User: The target is the cobalamin biosynthesis protein CbiX from Oceanospirillum.

Target sequence: MSATAPTSLENNDRQTLLVLLAHGSSDPAWQKPFREMADSIAANQPHPVRLGFMELCGPSLEDIANEQSADQMIDIEILPLFFSAGRHLRQDVPRQIHELNKRFQHLTFTLHDPVGFHPKMTEALTSIAADLNFFDKK

Starting binder: SSSNRKILRQIILLMAHEAGLEPEDYKKLDESVASDNFVDLMEKYFGGSDSAEVKLFLKILKKR

Predicted complex (target, then binder):
Amino acid sequence: MSATAPTSLENNDRQTLLVLLAHGSSDPAWQKPFREMADSIAANQPHPVRLGFMELCGPSLEDIANEQSADQMIDIEILPLFFSAGRHLRQDVPRQIHELNKRFQHLTFTLHDPVGFHPKMTEALTSIAADLNFFDKK
Amino acid sequence: SSSNRKILRQIILLMAHEAGLEPEDYKKLDESVASDNFVDLMEKYFGGSDSAEVKLFLKILKKR
Repeated sequence: MSATAPTSLENNDRQTLLVLLAHGSSDPAWQKPFREMADSIAANQPHPVRLGFMELCGPSLEDIANEQSADQMIDIEILPLFFSAGRHLRQDVPRQIHELNKRFQHLTFTLHDPVGFHPKMTEALTSIAADLNFFDKK
Repeated sequence: SSSNRKILRQIILLMAHEAGLEPEDYKKLDESVASDNFVDLMEKYFGGSDSAEVKLFLKILKKR
């Protein structure tokens, strides 16, 4: 008798979770606009969306991991809500993700480039700058 | 466009938070988006940045 692979984990209810990752703040004045940004992204997204924070407030990536059902294989796609890359995104977050991938066998964490690095960001900046030039002229 | 203004405000949120601005300075910058002093405030708050992305955006804004 051969051992049966857990077919349900590979073929049934495999899901993608988009995690928007912000630095975090203990100040509600910062938390609110990040929640508003996350809500806007979720409204245009077929996958579930969670807002997570590196520190200073919750939920953390580990908190989000602990919330996921062990009955499902979940691909956790992490999009950092950063304009540029700092030491956290080059060092701390990759290290944390490595450990989370080891600890949560039903989860696969993938760290994407920050939103500021996306080619569409350059397109947006160029378009925005062109609009400002028109606004400033008399 | 109103769409570009909304996108700009989200970009400013990211930049201001990453730069460690106080919430009142972020709010002042956010309120200046459609005003004549916006580019001056961007230079004031971000002109010293070592970030290539920030430097590029400021360069684009100043060429207008």

Reply: All structures and binding effects here are predictions rather than measurements, so they may be mistaken.

User: What does Asp36Lys do to the binder?

Reply: Asp36 sits in a loop near the target's Asp136, which is also negative. The mutation is predicted to weaken binding, so the starting design remains the current lead. Lysine finds no lasting partner, and binder Phe38 loses contact with target Leu132, which may outweigh any relief from repulsion.

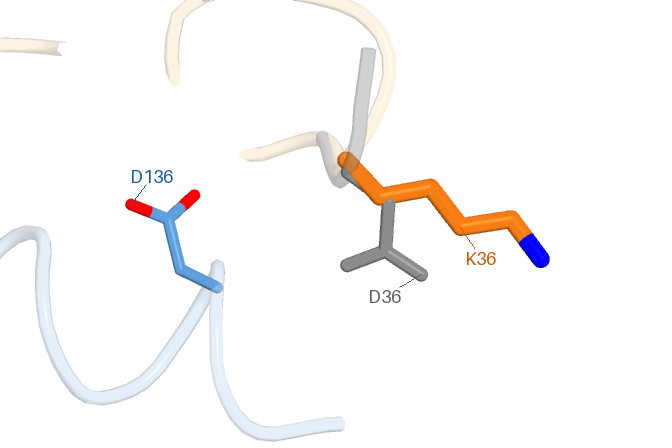
Asp36Lys near target Asp136, with the old side chain gray, the new one orange and the target blue. These views use one predicted model apiece and draw its polar contacts as dashes; the description keeps to bonds found in a majority of the models.

User: What about Glu53Val, in helix 4?

Reply: Glu53 rests against target Phe83, Ser84 and Phe117. The mutation is predicted to strengthen binding, and this mutant becomes the current lead. Valine keeps Phe83 and trades the others for target Gly116, Met121 and Thr122. This largely nonpolar patch probably suits a compact hydrophobic side chain better than a carboxylate, which is costly to remove from water.

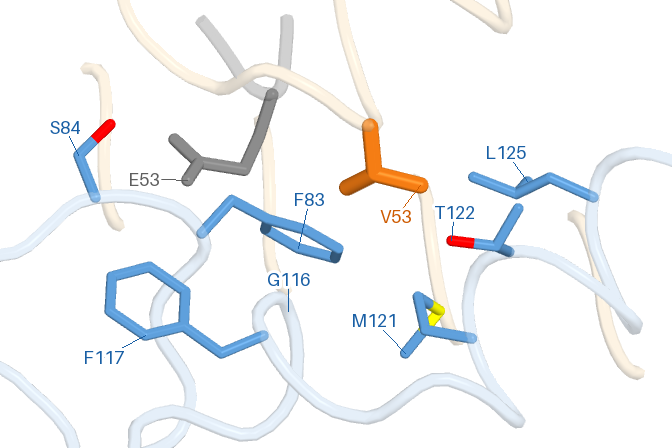
Glu53Val with target Phe83, Gly116, Phe117, Met121 and Thr122.

User: With Val53 in place, how does Glu22Thr fare?

Reply: Loop residue Glu22 lies near the negative charge of target Asp27. The mutant scores about level with the current lead and is not kept. Threonine only grazes target Trp30, and the repulsion it removes seems to matter little.

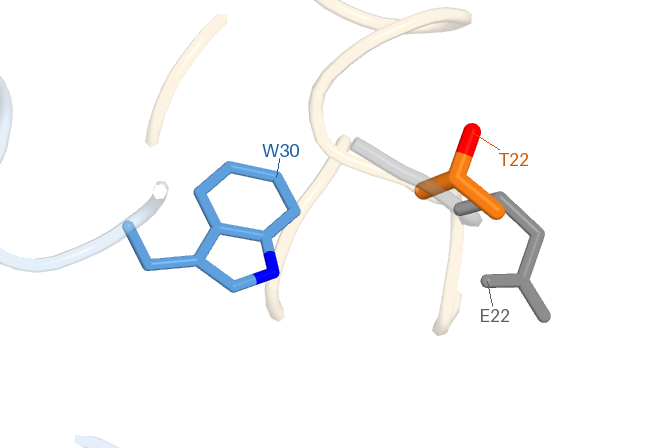
Glu22Thr beside target Trp30.

User: And Met15Ser, in helix 1?

Reply: Met15 lies against target Phe83. The mutation is strongly disfavored by the calculation. No reliable bound arrangement emerges, so serine's contacts are unknown. A plausible reason is that a short polar side chain cannot cover the aromatic ring as methionine does.

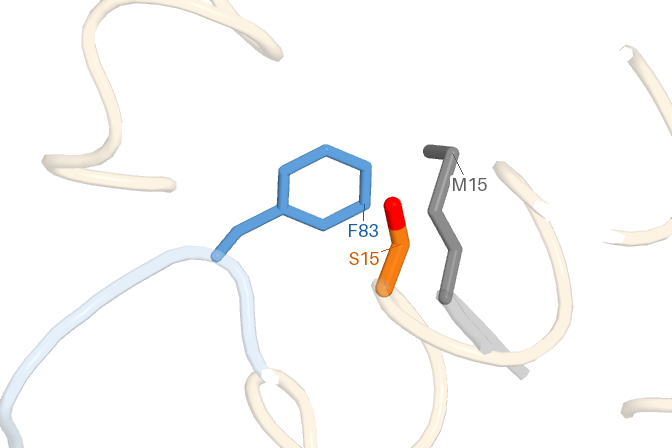
Met15Ser with target Phe83.

User: What happens with Glu18Arg?

Reply: Glu18, in helix 1, touches target Phe82 and Phe83 and hydrogen-bonds to the backbone of Phe83 and Ser84. The mutant scores far below the current lead. Arginine retains only the Phe82 contact. A carboxylate can accept hydrogen bonds from backbone NH groups, whereas arginine's side chain is a donor, which likely explains the loss.

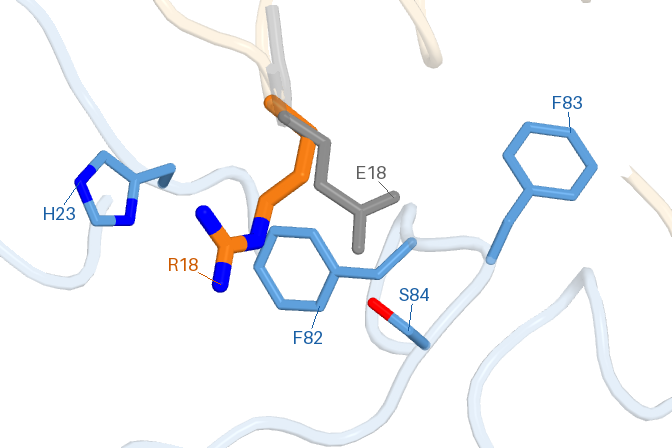
Glu18Arg with target His23, Phe82, Phe83 and Ser84.

User: How about Pro23Phe, in helix 2?

Reply: Pro23 meets target Asp27, Ala29 and Trp30. The mutation is computed to be favorable and joins Val53 in the current lead. Phenylalanine keeps Ala29 and Trp30, leaves Asp27 and reaches target Pro33. Binder Glu22 is also no longer close to Asp27. A larger hydrophobic side chain may cover this face of the target helix better.

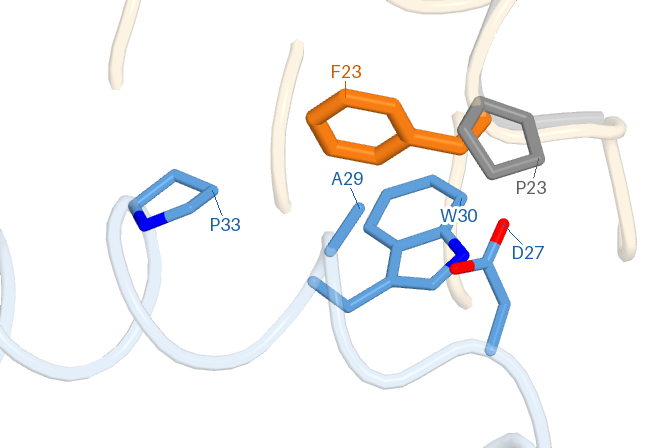
Pro23Phe with target Asp27, Ala29, Trp30 and Pro33.

User: What is the effect of Asp50Asn?

Reply: Asp50, in a loop, only brushes target Ser84. The mutation is computed to be roughly neutral and is left out. Asparagine makes the same faint contact, suggesting that charge here has little influence.

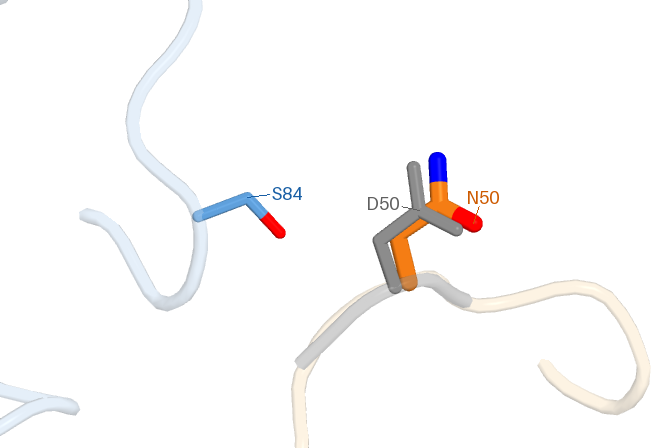
Asp50Asn near target Ser84.

User: And Ala16Pro?

Reply: Ala16 lies within helix 1, in marginal contact with target Trp30. The mutation is expected to hurt binding badly. The binder shifts, bringing proline against target Ser84 and binder Glu18 into a salt bridge with target Arg90, while binder Asn4 loses target Ile128 and Asp131. Proline lacks the backbone NH needed for helical hydrogen bonding, so it probably distorts a helix that carries much of the interface.

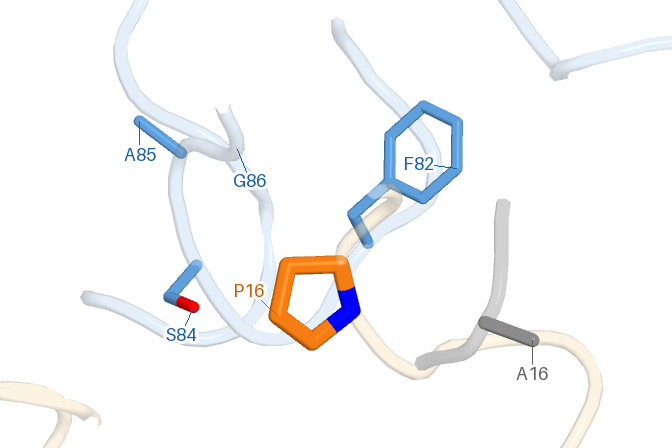
Ala16Pro with target Phe82, Ser84, Ala85 and Gly86, the old binder overlaid on the new pose.

User: How does Leu8Met compare?

Reply: Leu8, in helix 1, nestles against target Ile128 and Phe134. The mutant scores below the current lead. Methionine keeps those partners, and binder Asn4 and Arg5 gain hydrogen bonds, but binder Ile7 and Ile11 lose contact with target Ile128 and Leu125, respectively. Leucine's branched shape may seat the helix better than a longer, more flexible chain.

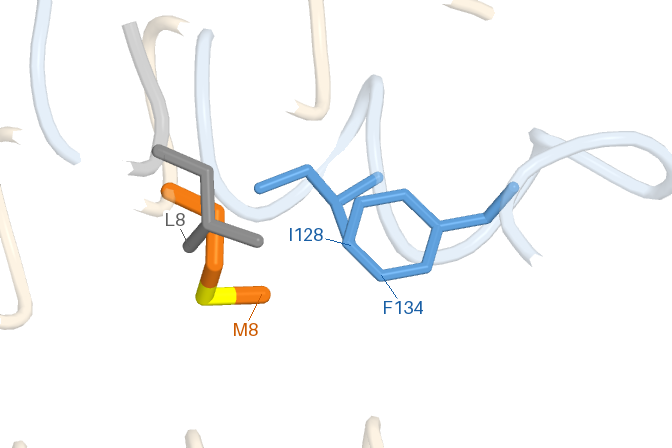
Leu8Met with target Ile128 and Phe134.

User: What does Phe23Met do?

Reply: Phe23 covers target Ala29, Trp30 and Pro33. Predicted binding is essentially unchanged, and phenylalanine stays. Methionine touches Ala29 and Trp30 but not Pro33. The earlier gain over proline therefore seems to need neither an aromatic ring nor the Pro33 contact, and a sizeable nonpolar side chain may be enough.

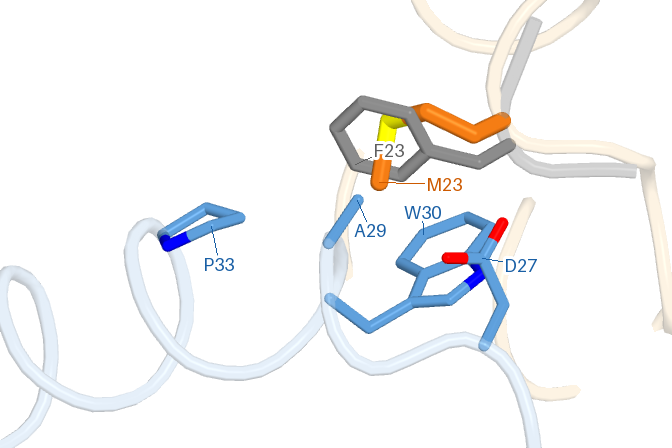
Phe23Met with target Asp27, Ala29, Trp30 and Pro33.

User: What about Phe57Tyr, in helix 4?

Reply: Phe57 sits against target Leu125, Ile128 and Ala129. The mutation is disfavored by the calculation. Tyrosine keeps Leu125 but otherwise turns to target Phe83 and Thr122, and hydrogen-bonds to the backbone of target Gly116. Meanwhile, binder Val53 loses target Met121 and Thr122. Satisfying the hydroxyl appears to cost more in packing than the new bond returns.

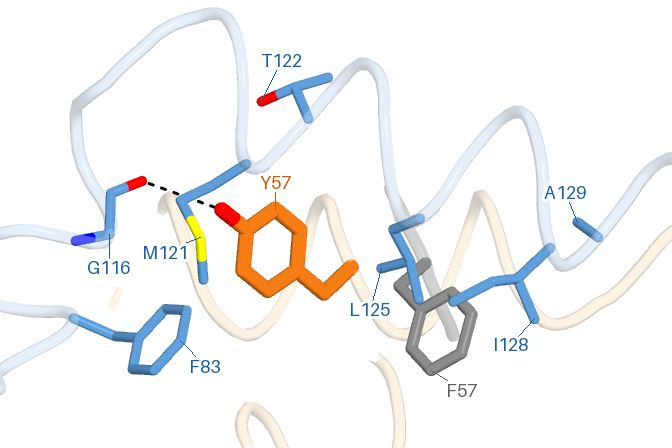
Phe57Tyr with target Phe83, Gly116, Thr122, Leu125, Ile128 and Ala129.

User: And Ser51Glu?

Reply: Loop residue Ser51 touches target Phe83 and hydrogen-bonds to its backbone. The mutation is predicted to weaken binding. Glutamate gives up those interactions to touch target Ser84 and form a salt bridge with target Arg90, and binder Val53 again loses target Met121 and Thr122. The charge pair probably cannot make up for the close fit that a small serine allows.

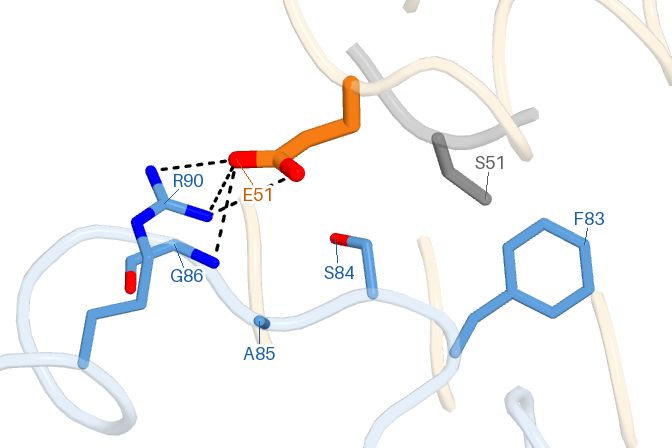
Ser51Glu with target Phe83, Ser84 and Arg90.

User: How does Glu18Ile turn out?

Reply: Glu18 lies along target Phe82 and Phe83 while bonding to the backbone of Phe83 and Ser84. The mutation is computed to be highly unfavorable. Isoleucine touches target His23 and Phe82, but its side chain cannot form hydrogen bonds. As with arginine, losing the hold on the target loop is the likely cause.

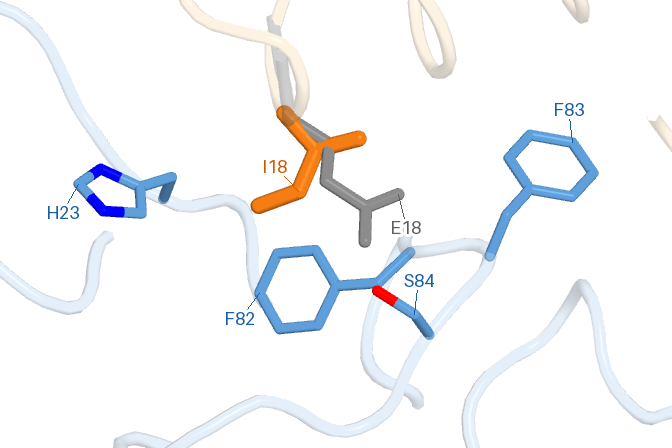
Glu18Ile with target His23, Phe82, Phe83 and Ser84.

User: What happens with Asn4Tyr, early in helix 1?

Reply: Asn4 contacts target Ile128 and hydrogen-bonds to target Asp131. The mutant scores on a par with the current lead, so asparagine remains. Tyrosine leans on the same residues without the hydrogen bond, and its broader surface may roughly compensate.

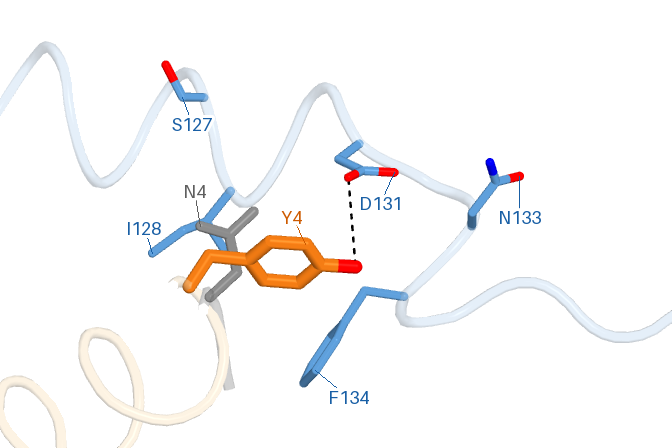
Asn4Tyr with target Ser127, Ile128 and Asp131.

User: And Ile7Leu?

Reply: Ile7, also in helix 1, touches target Ile128. The calculation shows no clear preference, and the mutation is not adopted. Leucine meets the same partner, so this spot seems to accept either branching pattern.

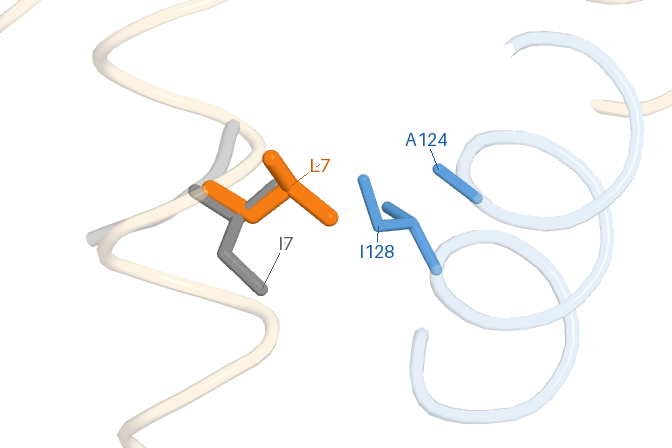
Ile7Leu with target Ala124 and Ile128.

User: What is predicted for His17Val?

Reply: His17, in helix 1, fits against target Gly24, Trp30 and Phe34 and hydrogen-bonds to the Gly24 backbone. The mutation is predicted to weaken binding greatly. Valine still touches the aromatic residues but loses Gly24 entirely. Histidine probably suits this site because its ring can both pack and reach the backbone with a polar nitrogen.

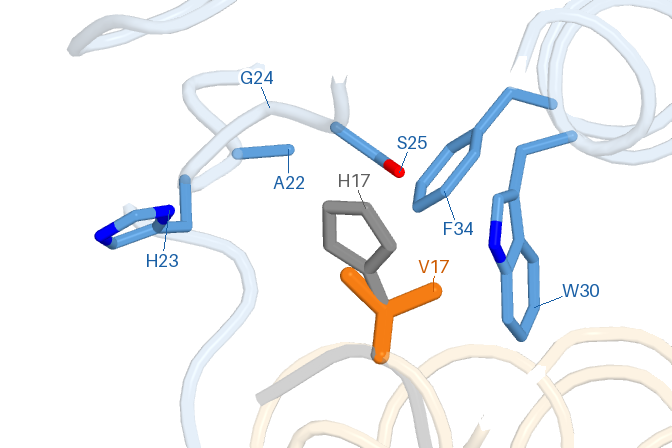
His17Val with target Gly24, Trp30 and Phe34.

User: How about Glu18Leu?

Reply: Glu18 combines contact with target Phe82 and Phe83 with hydrogen bonds to the Phe83 and Ser84 backbone. This mutant scores far below the current lead. Leucine holds only Phe82. Arginine, isoleucine and leucine all forfeit the backbone bonds, which supports the inference that a hydrogen-bond acceptor matters more here than bulk.

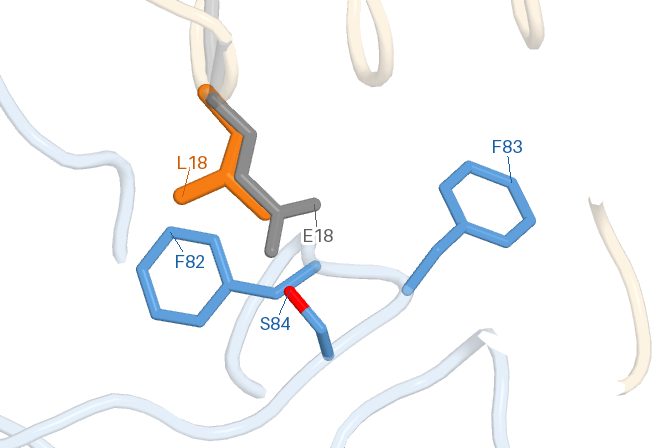
Glu18Leu with target Phe82, Phe83 and Ser84.

User: What does Leu61Pro do?

Reply: Leu61, in helix 4, rests on target Phe135. The mutation is expected to hurt binding. Proline merely skims target Asp136, and farther away, binder Glu18 and Ser51 stop packing against target Phe83, with Ser51 also losing its hydrogen bond. Proline may both remove a hydrophobic contact and unsettle the helix.

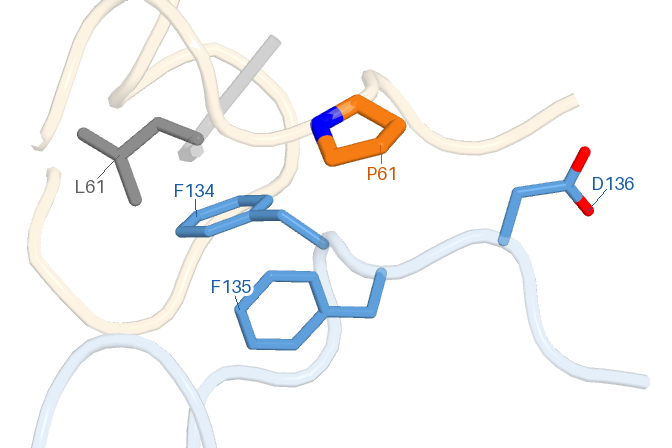
Leu61Pro with target Phe134, Phe135 and Asp136, the old binder overlaid on the new pose.

User: And Leu8Glu?

Reply: Leu8 contacts target Ile128 and Phe134. The mutation is computed to be unfavorable. Glutamate keeps only Ile128, and other losses include the contact between binder Ile11 and target Phe83. A charge likely suits this nonpolar patch poorly, and the methionine result suggests that shape matters too.

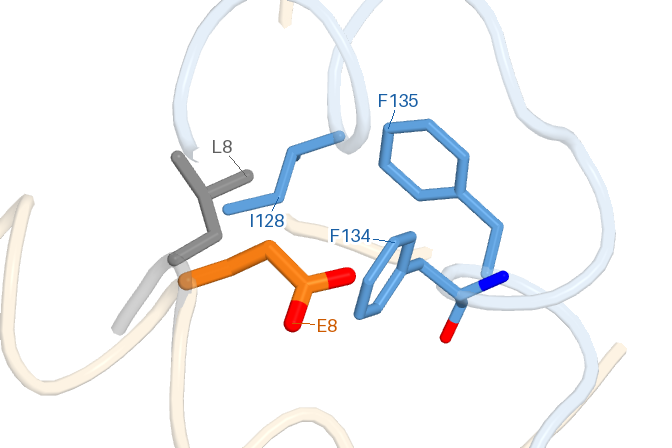
Leu8Glu with target Ile128, Phe134 and Phe135.

User: Which design is best overall?

Reply: The design carrying Glu53Val and Pro23Phe, which scores far above the start and has a confidently predicted interface.

Final binder: SSSNRKILRQIILLMAHEAGLEFEDYKKLDESVASDNFVDLMEKYFGGSDSAVVKLFLKILKKR

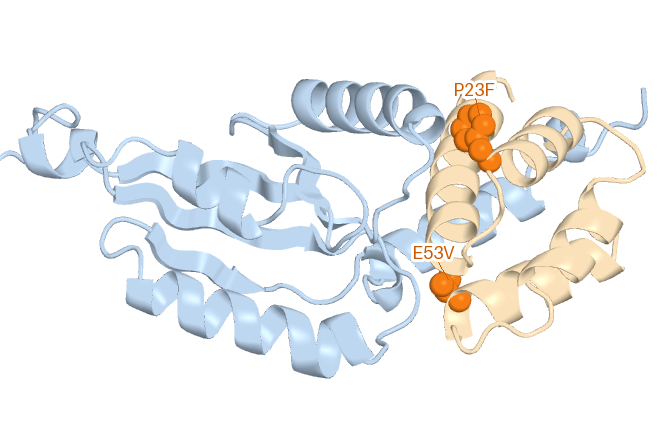
The final complex, with the target pale blue, the binder pale orange and the side chains from Pro23Phe and Glu53Val as orange spheres.

User: What does this target want from a binder?

Reply: The predictions favor broad nonpolar packing, anchored by hydrogen bonds to the backbone of the target's loops. Binder helix 1 carries the most sensitive positions tested: Glu18 as an acceptor for target Phe83 and Ser84, His17 as a polar ring reaching target Gly24, and Met15 as hydrophobic cover for Phe83. The binder's small Ser51 adds another bond to the Phe83 backbone.

Around these, the calculation prefers a compact nonpolar residue at binder position 53, facing target Phe83 and Met121, and phenylalanine or methionine at position 23, facing target Ala29 and Trp30. It also favors keeping binder Leu8, Phe57 and Leu61 against the hydrophobic residues from target Leu125 to Phe135. Binder positions 4, 7, 22 and 50 tolerate the substitutions tried, without gain.

The predictions argue against proline at helical positions 16 and 61, added polarity at 8 or 57, and lysine at 36. They also disfavor trading a snug fit for a new salt bridge or hydrogen bond, and show no benefit from simply removing a like charge near the target.